The target is an AtuA-like ferredoxin-fold domain-containing protein from Bacillota, possibly a single domain of it. Its binding site lies mostly across β-strands and an adjoining loop, where hydrophobic side chains sit among charged ones.

Target sequence: MARVALRGYCQVRSGDKGDTLDLTVFAPNDGFYRALEEQLTPAAVLEHFRGLARGPAEVYPLPRVRGIKIVLRNALGGGGPASLRLDAQGKSLAAAMLRMTVEVPDEVLAATPFMRPPRAVLQAPGE

Starting minibinder, 63 residues: GEPLDFDPDRPLTPKDAEAILEDLEELKKKSPEAASLFFPDEFAARIAAALPEDRLPAFRALQ

Structure prediction before any mutation:
Amino acid sequence: MARVALRGYCQVRSGDKGDTLDLTVFAPNDGFYRALEEQLTPAAVLEHFRGLARGPAEVYPLPRVRGIKIVLRNALGGGGPASLRLDAQGKSLAAAMLRMTVEVPDEVLAATPFMRPPRAVLQAPGE
Amino acid sequence: GEPLDFDPDRPLTPKDAEAILEDLEELKKKSPEAASLFFPDEFAARIAAALPEDRLPAFRALQ
């Protein structure tokens, strides 16, 4: 088992309505998807977003597309004009999702290329 | 059966778009609100463009 951030392995799409944040995380393969499905629980997601969303967090599997849908209630604090706060923080919450970590079996990680390399010096695995 | 190769930077196949719709229809049974929140940007347009014509009404009903 190795602990990795989602950035570079998973894709995230985000949307919002009011103070509700909608995130969808897409896994690159079945093994990674099973790791996400097991570990992206409402409790784990809410803990990761502590201070940014009061919750609750809801988590729904999208198994045909290896996706995990996450709904975060009371996101972005809610203390000021919600549209101004959500516009400024919605993109940062999607980026925060990519910094979340999960444990992945070593054989799954070895079979998973790093898909979105950092801009600087990046060496693709096994290439 | 084969794993979907879901890359947001390439065109969706009709098979990919149908899989997305089927997952969203299952999600709607659990949470209609969560199913409607799936489409925050141009991604919904890409799904609609790839779906078979007879599936478009079901997809639009989610929004």
């Amino acid at each position: 088992m190795a602990r990795v951030a989602l950035r570079g392995y998973c894709q995230v799409r985000s949307g919002d309505k009011g103070d509700t944040l909608d995130l969808t995380v897409f896994a690159p393969n079945d093994g990674f998807y099973r790791a996400l499905e097991e570990q992206l629980t409402p409790a784990a997601v809410l803990e990761h977003f502590r201070g940014l969303a009061r919750g609750p967090a809801e988590v729904y599997p999208l198994p045909r597309v290896r996706g995990i849908k996450i709904v975060l209630r009371n996101a972005l604090g809610g203390g000021g004009p919600a549209s101004l706060r959500l516009d400024a923080q919605g993109k940062s919450l999607a980026a925060a999702m990519l910094r979340m970590t999960v444990e992945v079996p070593d054989e799954v990680l070895a079979a998973t290329p790093f898909m979105r390399p950092p801009r600087a010096v990046l060496q693709a695995p096994g290439e | 059966g084969e794993p979907l190769d879901f890359d947001p930077d390439r065109p969706l196949t009709p098979k990919d778009a149908e899989a997305i719709l089927e997952d969203l229809e299952e999600l709607k049974k659990k949470s209609p609100e969560a199913a409607s929140l799936f489409f925050p940007d141009e991604f919904a347009a890409r799904i609609a463009a790839a779906l078979p014509e007879d599936r478009l009404p079901a997809f639009r009903a989610l929004q």

The binder meets this site mainly through its N-terminal loop and first two helices. All structures and binding effects described here come from computation, not measurement. Every mutation is in the binder, and each variant is compared with the parent sequence, the best design so far, which it replaces only if it does better.

In this model, Pro3→Arg + Pro8→Glu + Asp23→Asn appears to leave the binder worse at binding the target. Asp23, in helix 1, forms a salt bridge with target Arg64 and hydrogen bonds to the backbone of target Arg64 and Val65. Neutral asparagine loses the salt bridge and the bond to Val65. Both loop positions also lose contact and the binder shifts, so the blame cannot be assigned to one mutation.

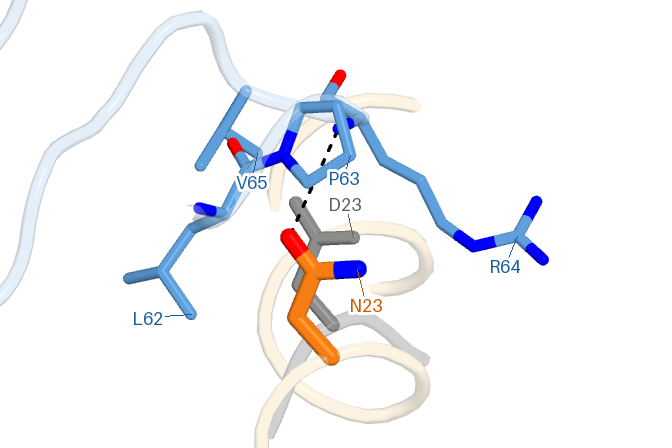
Asp23→Asn beside target Leu62, Pro63, Arg64 and Val65, with the old side chain gray, the new one orange and target residues blue. In every panel, a dashed line is a polar contact in that particular model; only those that persist from model to model count as bonds in the text.

Checked in silico, Asp9→Glu looks like a wash. Neither acid holds a lasting contact from this loop position, which may be why the extra methylene matters little.

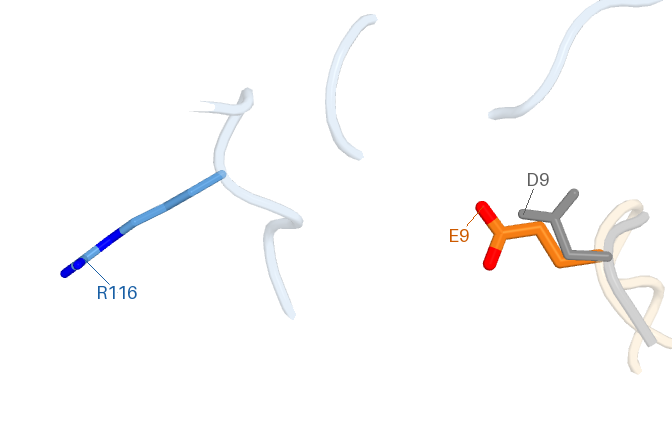
Asp9→Glu, with target Arg116.

Predicted binding after Asp7→Gly + Asp23→Leu + Phe38→Leu is far worse than that of the parent sequence. The variant cannot be placed reliably, so only the old contacts offer clues. Leucine cannot reproduce the polar bonds of Asp23, and helix 2 gives up a ring that rested against target Thr24, Leu62 and Lys69. Asp7 had no stable partner, though glycine may loosen its loop.

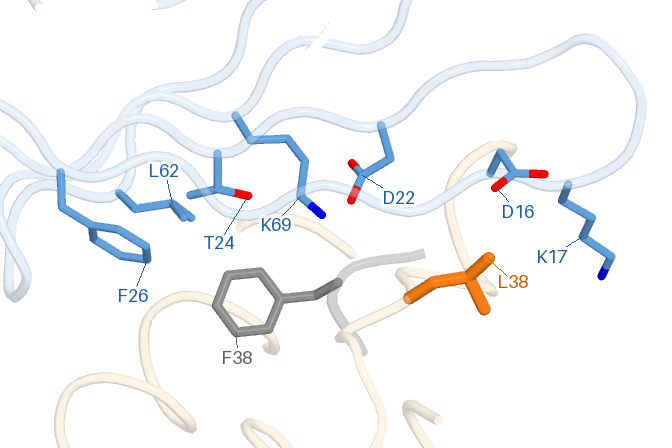
Phe38→Leu laid onto the earlier design's pose, with target residues including Thr24, Leu62 and Lys69.

When Leu4→Gln + Phe6→Ile + Ala34→Ile is introduced, the modelled complex is much weaker. No dependable binding arrangement emerges. In the parent sequence, loop residues Leu4 and Phe6 cover target Val65 and Phe26, while Ala34 in helix 2 lies against target Tyr60. Added polarity, a lost ring or crowding could each be responsible.

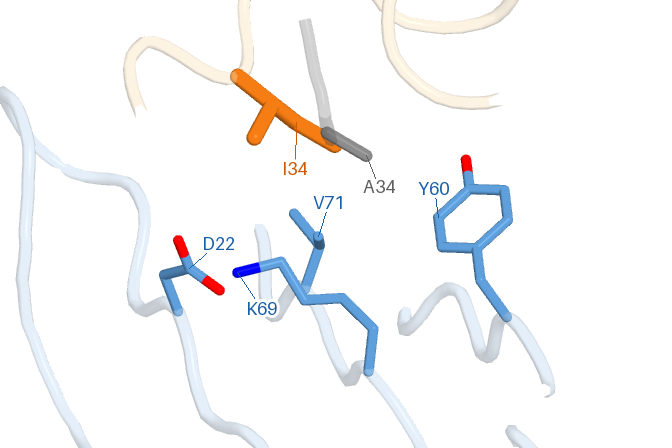
Ala34→Ile, with target Asp22, Tyr60, Lys69 and Val71.

If we introduce Leu4→Val, we see tighter predicted binding. Where leucine leaned on target Val65, valine makes a backbone-to-backbone hydrogen bond with target Arg64 and a backbone hydrogen bond to target Arg66. Further along, binder Phe6, Pro8 and Asp9 gain contacts with target Val65, Phe26 and Gln11, respectively. β-branched valine favors an extended backbone, which plausibly seats the whole loop better. This variant becomes the parent sequence.

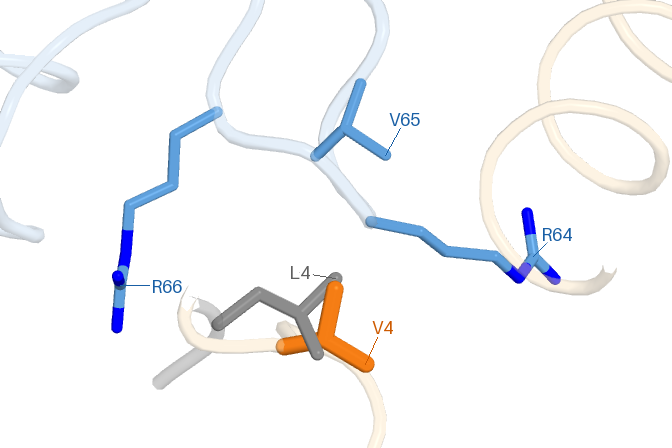
Leu4→Val, with target Arg64, Val65 and Arg66.

The computed interaction between the target and the Asp9→Glu + Ala19→Tyr + Ile20→Glu variant suffers badly. Its placement is too uncertain to read new contacts. In helix 1, a charge replaces the hydrophobic cover of target Val65, and a large ring replaces an alanine that grazed target Arg64 and Val65. Nor can Asp9→Glu be assumed harmless, since in this parent sequence Asp9 bonds with target Gln11 and Arg13.

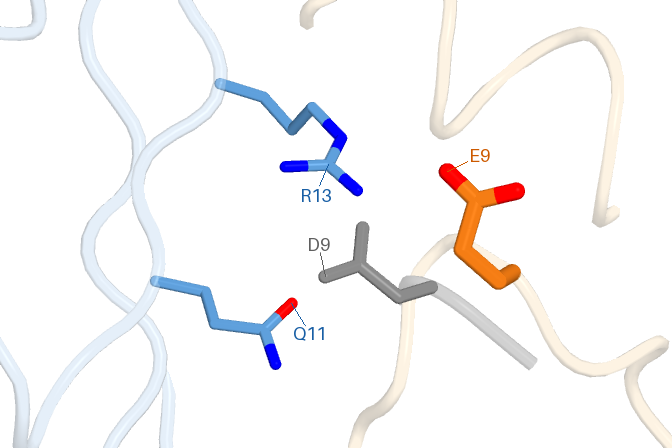
Asp9→Glu laid onto the earlier design's pose, with target Gln11 and Arg13.

In this model, Leu27→Gly + Lys30→Ala + Phe38→Met appears to make a poorer binder. Shortening the two helix 1 residues removes the packing of Leu27 against target Tyr60 and Lys69 and a faint contact from Lys30 to target Pro61. Met38 engages target Lys17, Asp22 and Lys69, and other contacts appear, but binder Val4 loses its bond to target Arg66. The gains apparently fail to cover the losses, and glycine may also destabilize the helix.

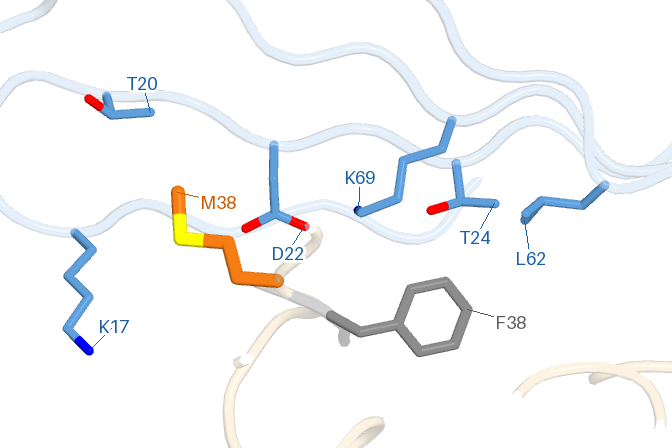
Phe38→Met, with target residues including Lys17, Asp22 and Lys69.

Tested in silico, Phe6→Met looks like a downgrade. The loop phenylalanine spans target Phe26 and Val65, whereas methionine lies against target Phe26 and Arg13. Binder Val4 loses its bond to target Arg66, and Pro8 lets go of target Gln11 and Arg13. A rigid ring may anchor this loop better than a flexible chain.

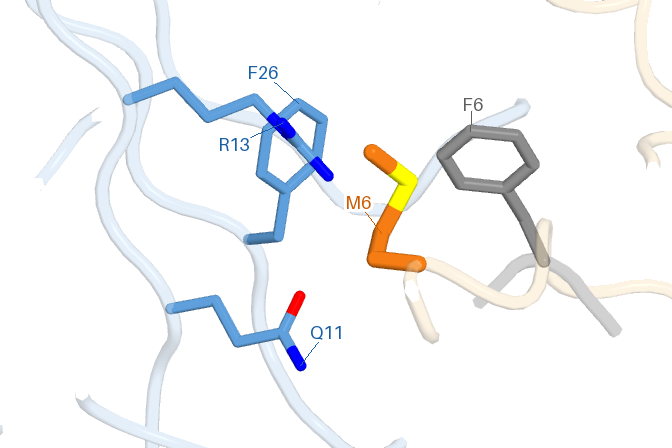
Phe6→Met, with the old binder laid onto the new pose beside target Gln11, Arg13 and Phe26.

Predicted binding after Phe39→Leu falls far below that of the parent sequence. From helix 2, phenylalanine reaches target Thr24 and Phe26, but leucine keeps only the latter. The binder shifts, and its Val4, Phe6 and Pro8 each lose a contact. The ring probably helps set the binder's orientation, which would explain how a conservative swap disturbs a separate segment.

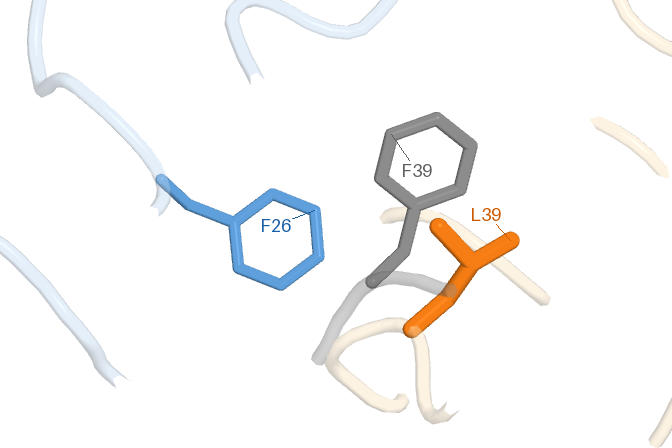
Phe39→Leu, with the old binder laid onto the new pose beside target Phe26.

When Asp7→Asn is introduced, the modelled complex is tighter. Both residues only brush target Gln11 from the loop, so the contacts do not explain the gain. Asn7 joins Val4 in the parent sequence.

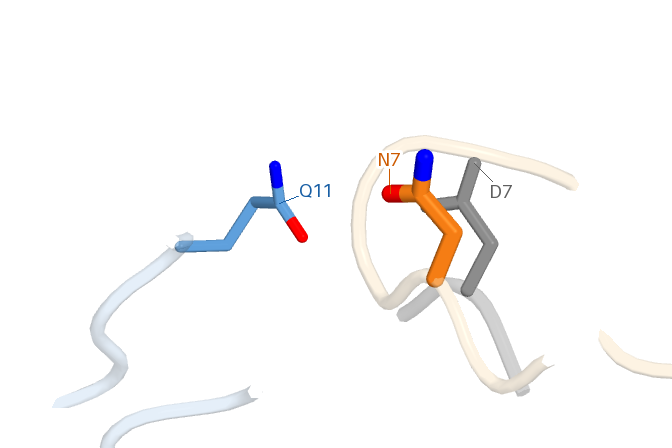
Asp7→Asn, with target Gln11.

If we introduce Ala19→Trp, we can expect much looser binding. Tryptophan presses on target Arg64, which alanine hardly reached, yet binder Pro3 loses target Arg66 and Val4 loses its backbone pairing with target Arg64. The bulky indole seems to compete with the binder's own loop for room.

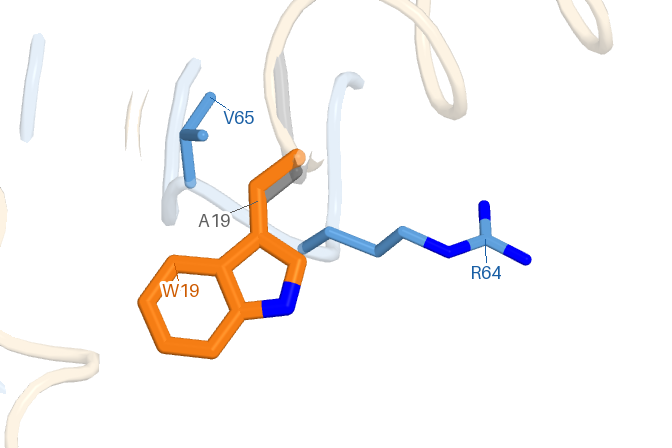
Ala19→Trp, with target Arg64 and Val65.

The computed interaction between the target and the Pro40→Asn variant benefits. Proline, in helix 2, simply rests against target Ser14, while asparagine hydrogen bonds to that residue's backbone. An amide likely suits this exposed stretch of main chain better than a nonpolar ring. Asn40 is carried forward.

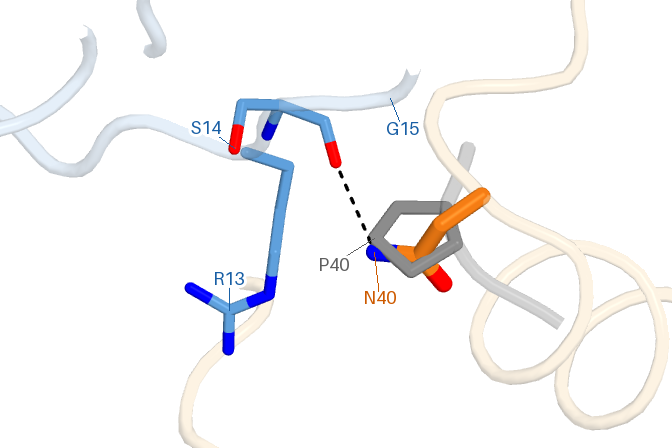
Pro40→Asn, with target Arg13, Ser14 and Gly15.

In this model, Ile20→Met appears to leave the binder no better or worse at binding. The longer side chain keeps target Val65 and also reaches target Phe26. Other contacts form, but binder Leu37 loses a backbone hydrogen bond to target Lys69, and Phe39 leaves target Thr24. Gains and losses may cancel, and the parent sequence stands.

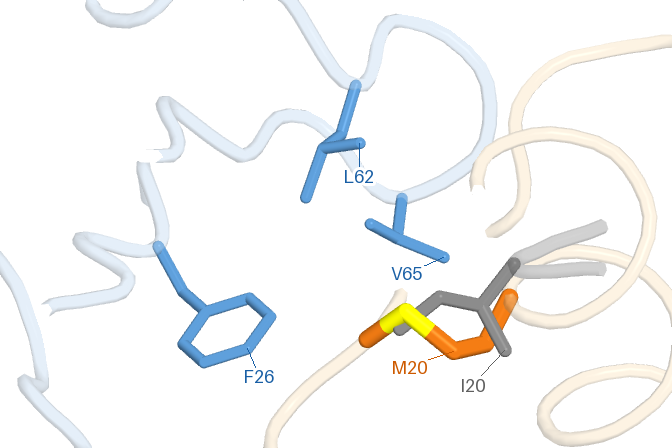
Ile20→Met, with target Phe26, Leu62 and Val65.

Checked in silico, Lys28→Arg makes little difference. That fits a helix 1 position where the charge is preserved and neither side chain consistently meets the target.

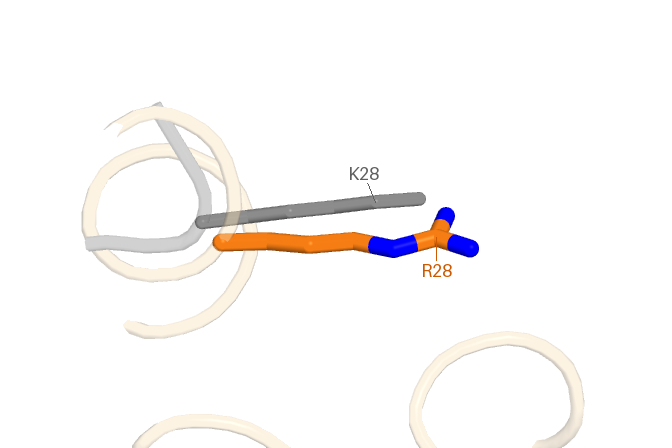
Lys28→Arg, with no target residue near enough to draw.

Predicted binding after Ile20→Met + Asp41→Ser + Phe43→Leu is better than that of the parent sequence. Met20 again spans target Phe26 and Val65. Leu43, in helix 3, retains the old contact with target Arg13 and adds target Phe26. Loop residue Ser41 skims target Ser14 and Gly15, where aspartate had no lasting contact. Fuller burial of target Phe26 may help, as may removing an acid near target Asp16. Since Met20 alone was neutral, the gain seems to need at least one of the other mutations. All three are kept.

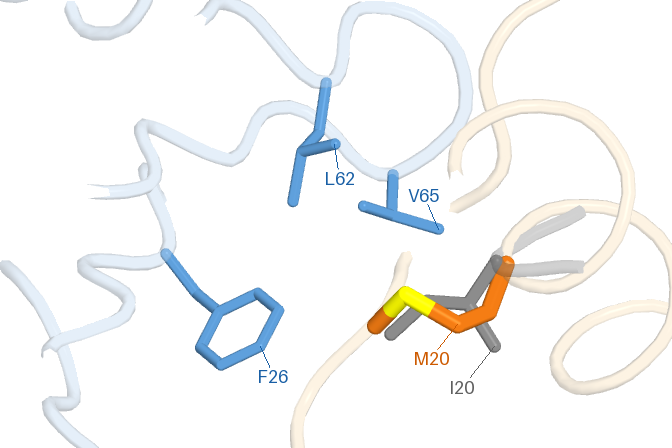
Ile20→Met, with target Phe26, Leu62 and Val65.

When Lys30→Arg is introduced, the modelled complex is about as tight as before. Either long, basic side chain lies against target Tyr60 from helix 1, apparently doing the same job, so lysine stays.

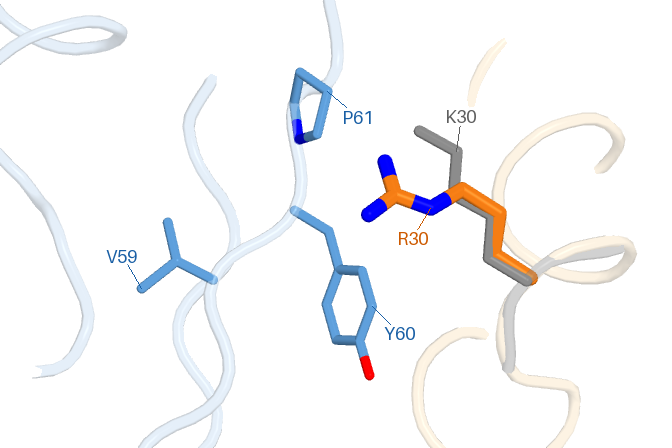
Lys30→Arg, with target Val59, Tyr60 and Pro61.

The best design overall carries Leu4→Val + Asp7→Asn + Ile20→Met + Pro40→Asn + Asp41→Ser + Phe43→Leu. It is predicted to bind far better than the starting design, and its interface is modelled with confidence.

Final sequence: GEPVDFNPDRPLTPKDAEAMLEDLEELKKKSPEAASLFFNSELAARIAAALPEDRLPAFRALQ

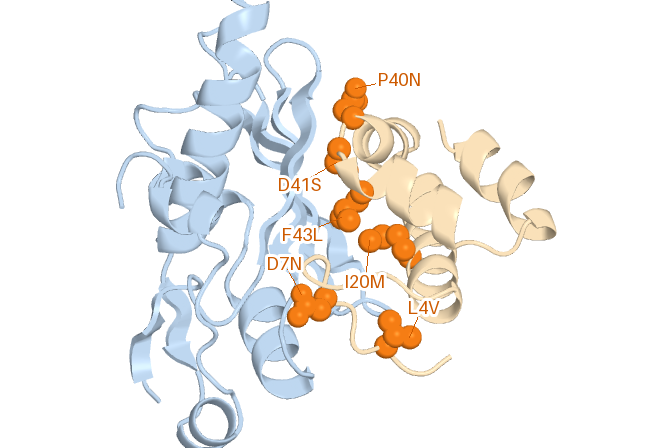
The whole final complex, with the target pale blue, the binder pale orange and side chains that differ from the start as orange spheres.

The predictions favor a binder that covers target Phe26 and Val65 with hydrophobic side chains, here Phe6, Pro8, Met20 and Leu43, and surrounds them with polar bonds. Binder Val4 offers its backbone to target Arg64 and Arg66, while the acids Glu22 and Asp23 pair with target Arg64, Asp5 with target Arg66, and Asp9 and Glu42 with target Arg13. Binder Leu27, Ala34 and a lysine or arginine at position 30 enclose target Tyr60. Asparagine is preferred at binder positions 7 and 40, although in the final design Asn40 rests against target Gly15 and Asp16 instead of bonding to Ser14.

The predictions disfavor tryptophan at binder position 19, methionine in place of Phe6, and leucine in place of Phe39, even though Phe39 is not among the final contacts. Replacing Asp23, stripping Leu27 or placing an acid at position 20 also looks risky, but these were tried only alongside other mutations. Above all, they argue against gaining a local contact at the cost of the N-terminal loop's backbone bonds to the target.